Substitutions in a minibinder against a STAS/SEC14 domain-containing protein

The target is a STAS/SEC14 domain-containing protein from Alphaproteobacteria.

Target sequence: MPVTIDTDEKLQRVIVTISEGTRWASFEAATLSTIAIEPDLTEWTWIIDDRGPIEDIDVAGVARLGAEFQRRVRDPLRRTYTVVVTTDRFFDTWLTVVDMNHGARKHLTAPTLPAAYALVDKLTAE

Starting binder sequence: SSEAIERARRLLEEGATSEEILEIYRAFLEEFRERVARGENPEEFVREGRRLLRELLEQYLERQ

Co-folded model of the target and the binder:
């Protein structure tokens, strides 16, 4: 599967795995479908393991995802986190587009999946 | 001297489409990989590239 989305109910985490060669459109569609079916996930922590990485990031698509998360959250002021696993030194510039939709969801990067889990553990322990 | 950085600066003055911003992003990734492969310290390139990409994206979004 090009995009796998798993949930951890006990820790309220969404784990997205993006396989090599995956297109932005596939990632966007899988994400939108998931939060349409279960909108409560927009208030969970998301970890996105971008193994490709996706090379065809769509600026309008990034904005659409941010807007759809904000449309579905119950508490728009609740601090939530998305951590993207990437070694791409320029990736956080795309997160500027998401953050400019001014949701309380903060987007961060980590260089490895274990580092992402460690970061999420730290952020959610407070 | 980086052709991708010079192109990004020019696009910032003229205004860039989303496709042009994506092309700059890909060019920066490719040049980063090339500099690392040559054993160069990439940090100055990364710092300037991130600044330019952020400015291009912010300018693009303000026009929307």
């Amino acid at each position: 599967m090009p995009v796998t989305i798993d949930t951890d109910e006990k820790l309220q985490r969404v784990i997205v795995t993006i396989s090599e060669g995956t297109r932005w459109a596939s990632f966007e569609a899988a994400t939108l479908s998931t939060i349409a079916i279960e909108p409560d996930l927009t208030e969970w922590t998301w970890i996105i393991d971008d193994r490709g990485p996706i090379e065809d990031i769509d600026v309008a698509g990034v904005a659409r995802l941010g807007a759809e998360f904000q449309r579905r959250v119950r508490d728009p002021l609740r601090r939530t986190y998305t951590v993207v696993v990437t070694t791409d030194r320029f990736f956080d510039t795309w997160l500027t587009v998401v953050d400019m939709n001014h949701g309380a969801r903060k987007h961060l990067t980590a260089p490895t999946l274990p580092a992402a889990y460690a970061l999420v553990d730290k952020l959610t322990a407070e | 001297s980086s052709e991708a950085i010079e192109r990004a600066r020019r696009l910032l003055e003229e205004g860039a489409t989303s496709e042009e911003i994506l092309e700059i992003y890909r060019a920066f990734l490719e040049e980063f990989r090339e500099r690392v492969a040559r054993g160069e310290n990439p940090e100055e390139f990364v710092r300037e590239g991130r600044r330019l990409l952020r400015e291009l994206l912010e300018q693009y979004l303000e026009r929307q």

All structures and binding effects described here were computed, and none was measured.

Round 1. In the presence of Leu53Ala + Arg54Leu, both in the binder's third helix, predicted binding was greatly diminished. Leu53 had rested against the target's helical residues Phe90 and Thr93, whereas alanine reached only Thr93. Leu54 fitted more closely against target Thr93 and Thr96 than arginine had, but the binder's Arg50 lost touch with Thr93. The added contact at the edge probably could not repay the loss of hydrophobic bulk beside Phe90.

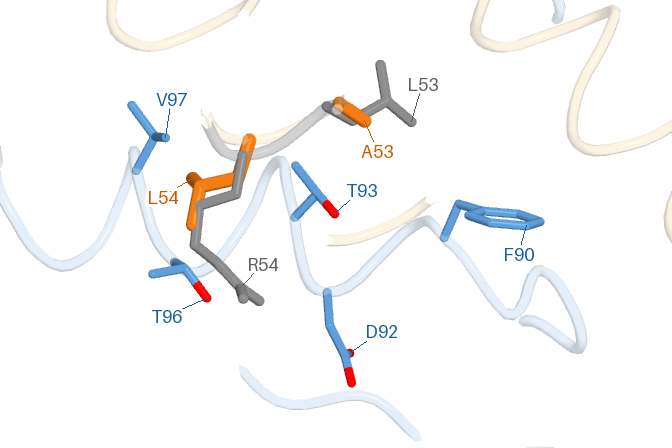
Leu53Ala + Arg54Leu near target Phe90, Thr93 and Thr96, with old side chains gray, new ones orange and target residues blue. Only one of the repeated predictions is pictured each time, with dashes for its possible hydrogen bonds; a bond that most other predictions lack is treated as absent in the text.

Round 2. Put simply, Leu22Phe + Tyr25Phe, in the second helix, made the modelled binder hold the target far less tightly than the incumbent, the best design so far. Tyr25 had hydrogen-bonded to target Asp88 and touched Ile57, Phe90 and Trp94. Lacking the hydroxyl, phenylalanine kept only Phe90. Phe22 lay along the target's Glu55–Ile57 loop and gave up leucine's contact with Trp94. Either change could have been costly, despite new hydrogen bonds from the binder's Ser18.

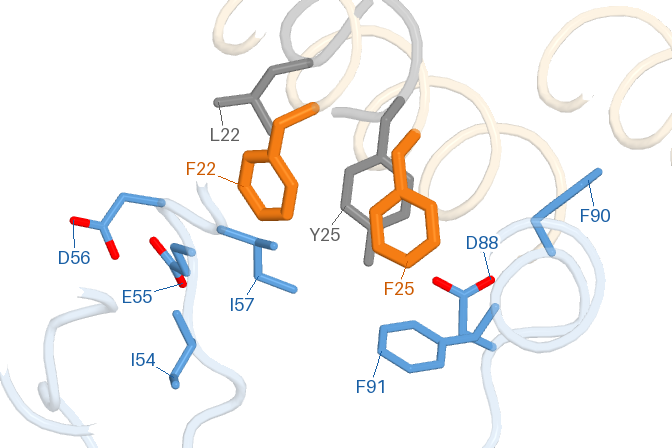
Leu22Phe + Tyr25Phe beside target Glu55, Asp56, Ile57, Asp88 and Phe90.

Round 3. Leu53Trp + Arg54Thr was predicted to strongly disfavor complex formation. No reliable binding arrangement emerged, so the new contacts were unknown. Arg54 had only grazed the target, while Leu53 had sat against its Phe90 and Thr93, where the much larger indole ring may not have fitted.

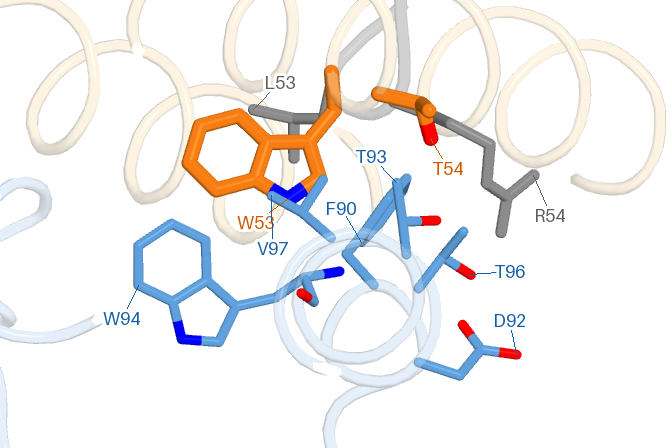
Leu53Trp + Arg54Thr with target Phe90, Thr93 and Thr96.

Round 4. Next came Glu43Tyr + Glu58Asn, toward opposite ends of the third helix. Relative to the incumbent, computed affinity was sharply lowered, and the binder could not be placed with confidence. Glu43 had formed a salt bridge with the target's loop residue Arg89, whereas Glu58 had only brushed its Thr96 and Met100. Removing the charge pair was the more obvious suspect, although the substitutions were not separated.

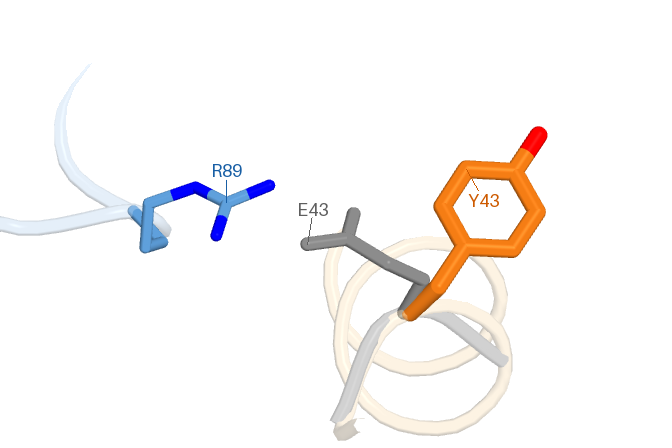
Glu43Tyr near target Arg89, with the variant laid onto the earlier design's pose.

Round 5. Tyr25Leu + Glu58Leu signalled a large loss of predicted affinity. Like phenylalanine before it, Leu25 retained only target Phe90 and could not hydrogen-bond to Asp88. The binder's Leu22 also let go of target Asp56 and Trp94. Leu58 gained nonpolar contact with target Val97 and Met100, apparently too little to offset the loosening around position 25.

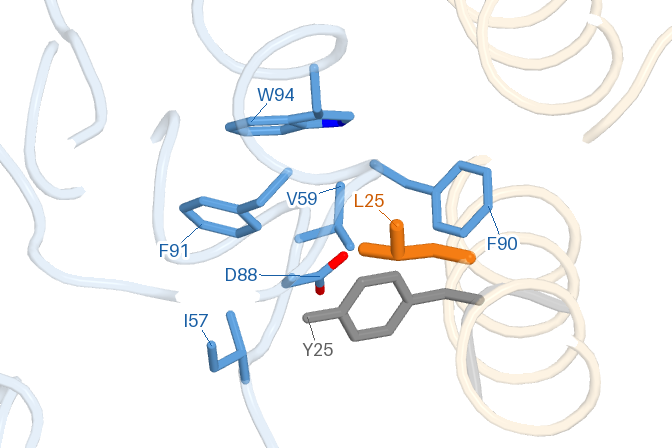
Tyr25Leu among target Ile57, Asp88, Phe90 and Trp94.

Round 6. With Glu43Asp + Leu53Ile under evaluation, the binder was expected to be about as tight as the incumbent, which was retained. The shorter aspartate still paired with target Arg89, and isoleucine still reached Phe90 and Thr93. The binder's Arg50 lost its hydrogen bond to the target's Arg89 backbone at no evident net cost. Preserving charge at one position and hydrophobic size at the other seemed sufficient.

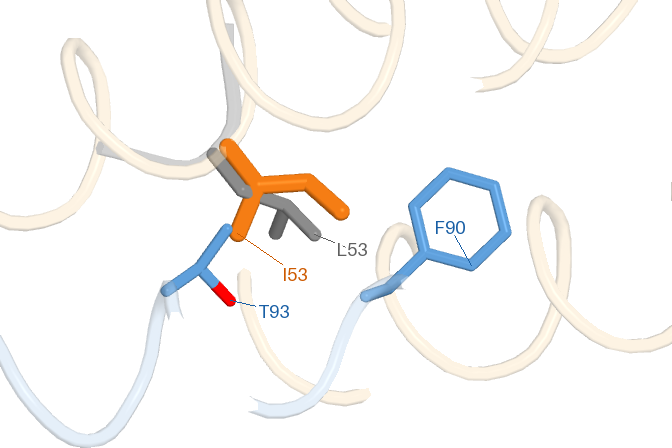
Leu53Ile against target Phe90 and Thr93.

Round 7. In the presence of Phe45Pro + Arg50Ala, predicted binding fell steeply, and no dependable model of the complex was obtained. Phe45 had helped enclose target Phe90. Arg50 had touched target Phe90 and Thr93, bonded to the Arg89 backbone and formed a salt bridge with Asp92. Alanine could offer neither polar interaction, and proline, which lacks a backbone amide hydrogen, may also have distorted the third helix.

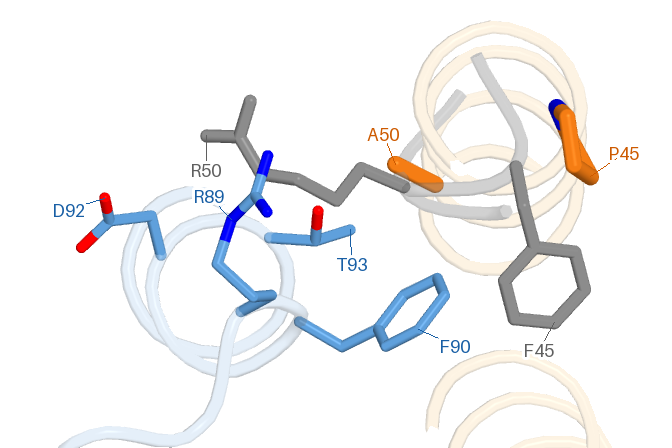
Phe45Pro + Arg50Ala near target Arg89, Phe90, Asp92 and Thr93.

Round 8. Phe28Leu + Leu53Val left the binder clinging much less tightly in the prediction. Leu28, in the second helix, still met target Phe90, though with a smaller side chain. Val53 reached Thr93 but fell short of Phe90, and the binder's Tyr25 slipped from target Ile57. Together with the alanine and isoleucine variants, this suggested that position 53 needed enough bulk to reach Phe90.

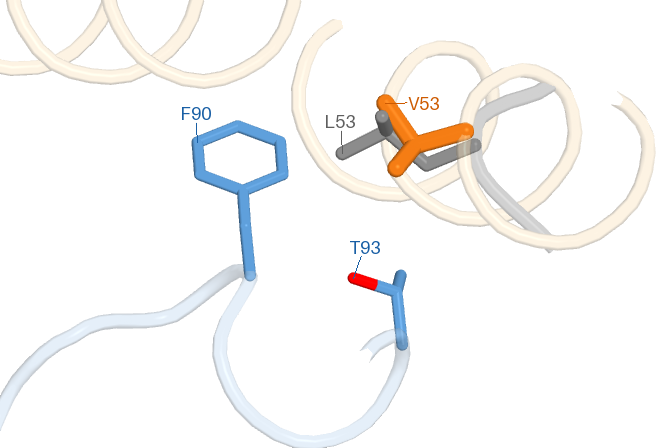
Leu53Val beside target Phe90 and Thr93.

Round 9. Arg54Ile + Leu57Lys was computed to weigh heavily against complex formation. Ile54 settled against target Thr93 and Thr96. Lys57 kept leucine's neighbors on the target, Val59, Thr93, Trp94 and Val97, and added hydrogen bonding to Thr93. The cost probably lay in placing a charge in this largely nonpolar patch, where hydrogen bonds would poorly replace the water stripped from the amino group.

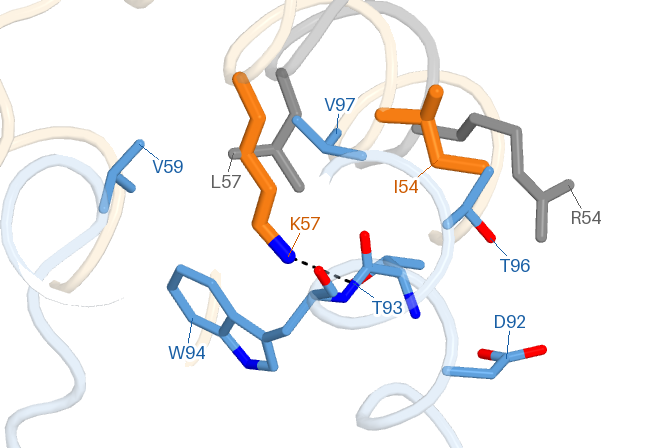
Arg54Ile + Leu57Lys near target Val59, Thr93, Trp94, Thr96 and Val97.

Round 10. Glu58Tyr + Tyr60Asp altered the far end of the third helix. Relative to the incumbent, predicted affinity was lowered. Tyr58 made firmer contact with target Met100 than glutamate had, but Asp60 scarcely reached Val59, which the tyrosine ring had covered. The binder's Ser18 and Tyr25 also drew away from target Val59 and Ile57, respectively. Uncovering the hydrophobic Val59 plausibly outweighed the gain.

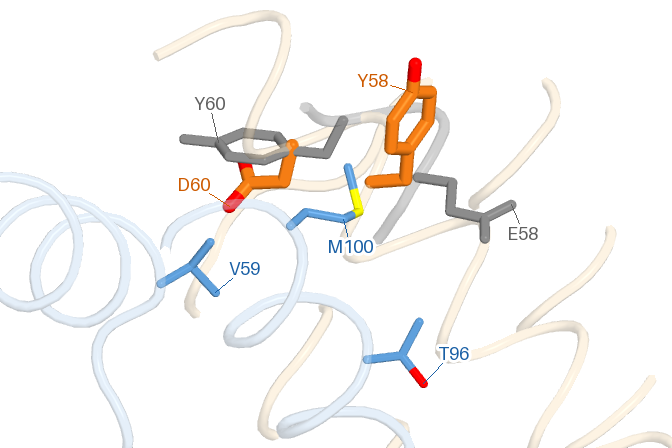
Glu58Tyr + Tyr60Asp near target Val59, Thr96 and Met100.

Round 11. For Phe28Trp + Val46Thr, the calculation pointed to a large affinity loss and yielded no trustworthy pose. Both original residues had bordered target Phe90, and Val46 had also touched Arg89. Tryptophan may have crowded this pocket, or threonine's hydroxyl may have suited it poorly, but these possibilities could not be distinguished.

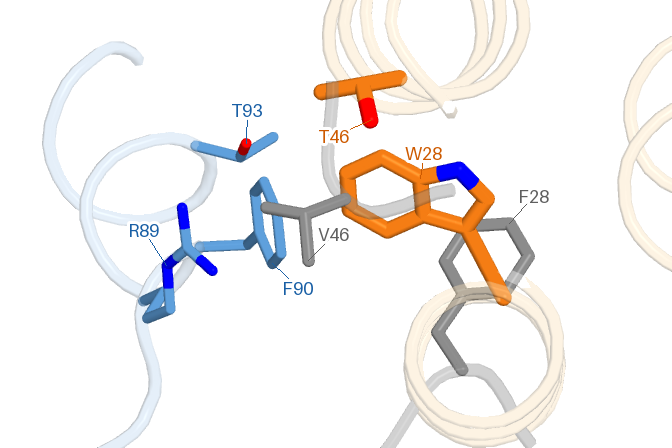
Phe28Trp + Val46Thr around target Arg89, Phe90 and Thr93.

Round 12. Evaluation of Leu29Asn + Arg54Val gave a tighter predicted binder, which became the incumbent. Leu29, in the second helix, had leaned on target Asp88 and Phe90. Asparagine instead hydrogen-bonded to Asp88, a more natural partnership for a carboxylate. Val54 replaced arginine's glancing contacts with a closer fit against target Thr93. Leucine and isoleucine had also made contact from position 54, but in weakened variants with other changes, so credit here belonged to the pair.

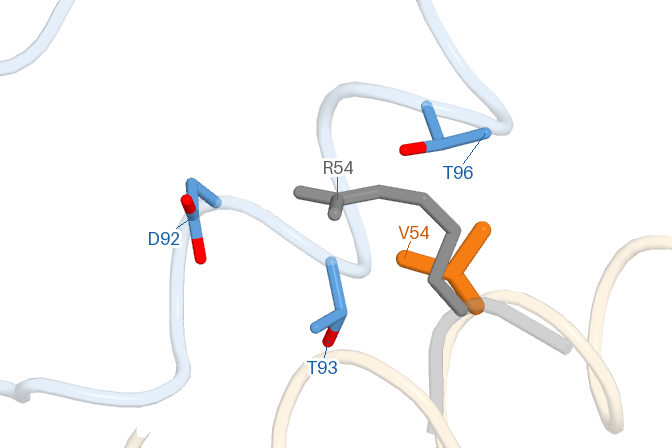
Arg54Val near target Asp92, Thr93 and Thr96.

Round 13. With Arg50Glu + Leu57Phe added to the new incumbent, binding appeared diminished in the model. Glu50 gave up arginine's salt bridge with target Asp92 and its contact with Thr93. It paired instead with target Arg89, which the binder's Glu43 then lost, so one acid had merely displaced another. Phe57 touched the same target residues as leucine, but the binder's Val54 parted from Thr93. The charge reversal or the larger ring could have been responsible.

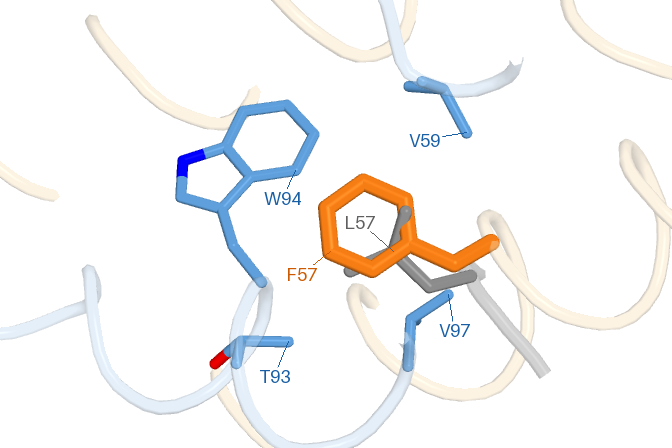
Leu57Phe among target Val59, Thr93, Trp94 and Val97.

Round 14. Put simply, Leu57Asn + Leu61Val was predicted to make the binder stick far less tightly. Asn57 hydrogen-bonded to target Thr96 and the Thr93 backbone and still touched Val97, but it abandoned Val59 and Trp94. Val61 kept leucine's contact with target Met100 and lost Val97. As with lysine at position 57, new hydrogen bonds seemed a poor exchange for hydrophobic coverage.

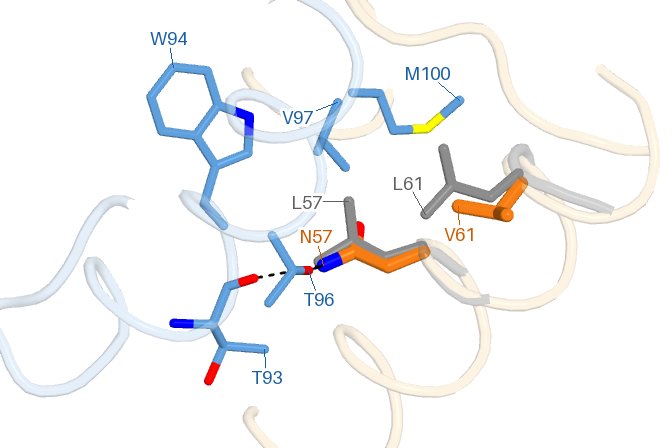
Leu57Asn + Leu61Val near target Thr93, Trp94, Thr96, Val97 and Met100, with the old binder laid onto the new pose.

Round 15. Ser18Asn + Leu61Ile strongly favored complex formation in the prediction, and this variant became the incumbent. Ser18, in the second helix, had simply touched target Val59. The longer asparagine kept that contact and hydrogen-bonded to the backbone of Ile57 and Val59. Ile61 retained target Val97 and exchanged Met100 for Val59 and Ala63. Elsewhere, the binder's Leu22 reached target Ile57, Tyr25 hydrogen-bonded to Trp94, and Arg26 formed a salt bridge with Glu55. The substitutions probably seated the binder better around Val59, though their separate contributions were unknown.

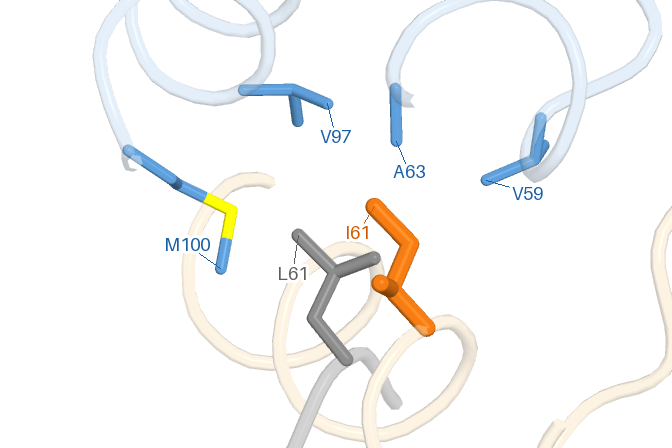
Leu61Ile near target Val59, Ala63, Val97 and Met100.

Round 16. Next came Arg50Lys + Leu53Lys. Relative to the incumbent, modelled affinity was greatly lowered. Lys50 lost arginine's hydrogen bond to the target's Arg89 backbone, but it escaped the nearby like charge, touched Phe90 and paired with Asp92. Lys53 traded leucine's nonpolar contact with target Phe90 for hydrogen bonds to that residue's backbone and to Thr93. The binder's Arg26 also lost its salt bridge with target Glu55. Burying a charge at position 53, near target Trp94, was the likelier liability.

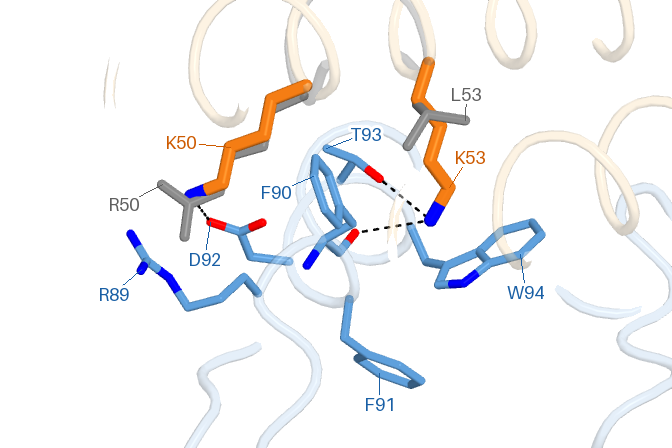
Arg50Lys + Leu53Lys near target Arg89, Phe90, Asp92, Thr93 and Trp94.

The best design was that of round 15, carrying Ser18Asn + Leu29Asn + Arg54Val + Leu61Ile. Its interface was modelled with confidence, and it was predicted to bind far better than the starting design.

Final binder sequence: SSEAIERARRLLEEGATNEEILEIYRAFNEEFRERVARGENPEEFVREGRRLLVELLEQYIERQ

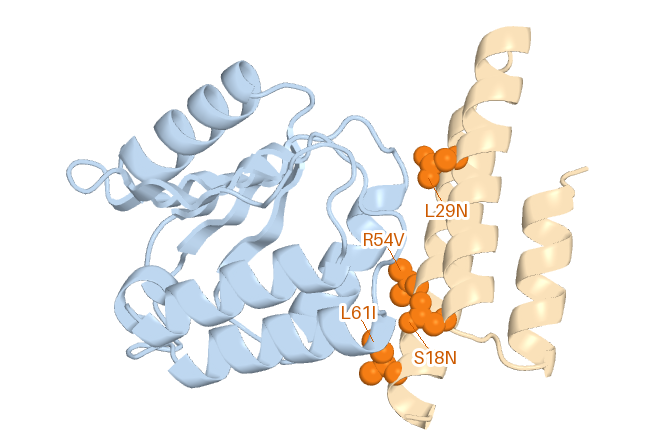
The whole final complex, with the target pale blue, the binder pale orange and side chains that differ from the start as orange spheres.

The predictions favored a binder that covered two neighboring hydrophobic patches on the target. Around target Phe90, the binder supplied Phe28, Phe32, Phe45, Val46 and Leu53, with isoleucine also tolerated at position 53. Across target Val59, Trp94 and Val97, it supplied Leu22, Leu57, Tyr60 and Ile61, while Val54 lay against target Thr93 and Thr96.

Around these patches, the predictions favored polar side chains matched to specific partners: Tyr25 and Asn29 for target Asp88, Asn18 for the backbone of Ile57 and Val59, Arg26 for Glu55, and glutamate or aspartate at position 43 for Arg89. Arginine remained the preferred residue at binder position 50, although it was never replaced alone.

The predictions disfavored variants that put charged or polar residues at binder positions 53 or 57, shrank or greatly enlarged the side chains around target Phe90, replaced Tyr25 or Tyr60, or introduced proline into the third helix. Because every substitution was tested in a pair, these preferences remained inferences, best supported where several variants agreed. Added hydrogen bonds accompanied predicted gains when they formed at the rim of the interface and left its hydrophobic center intact.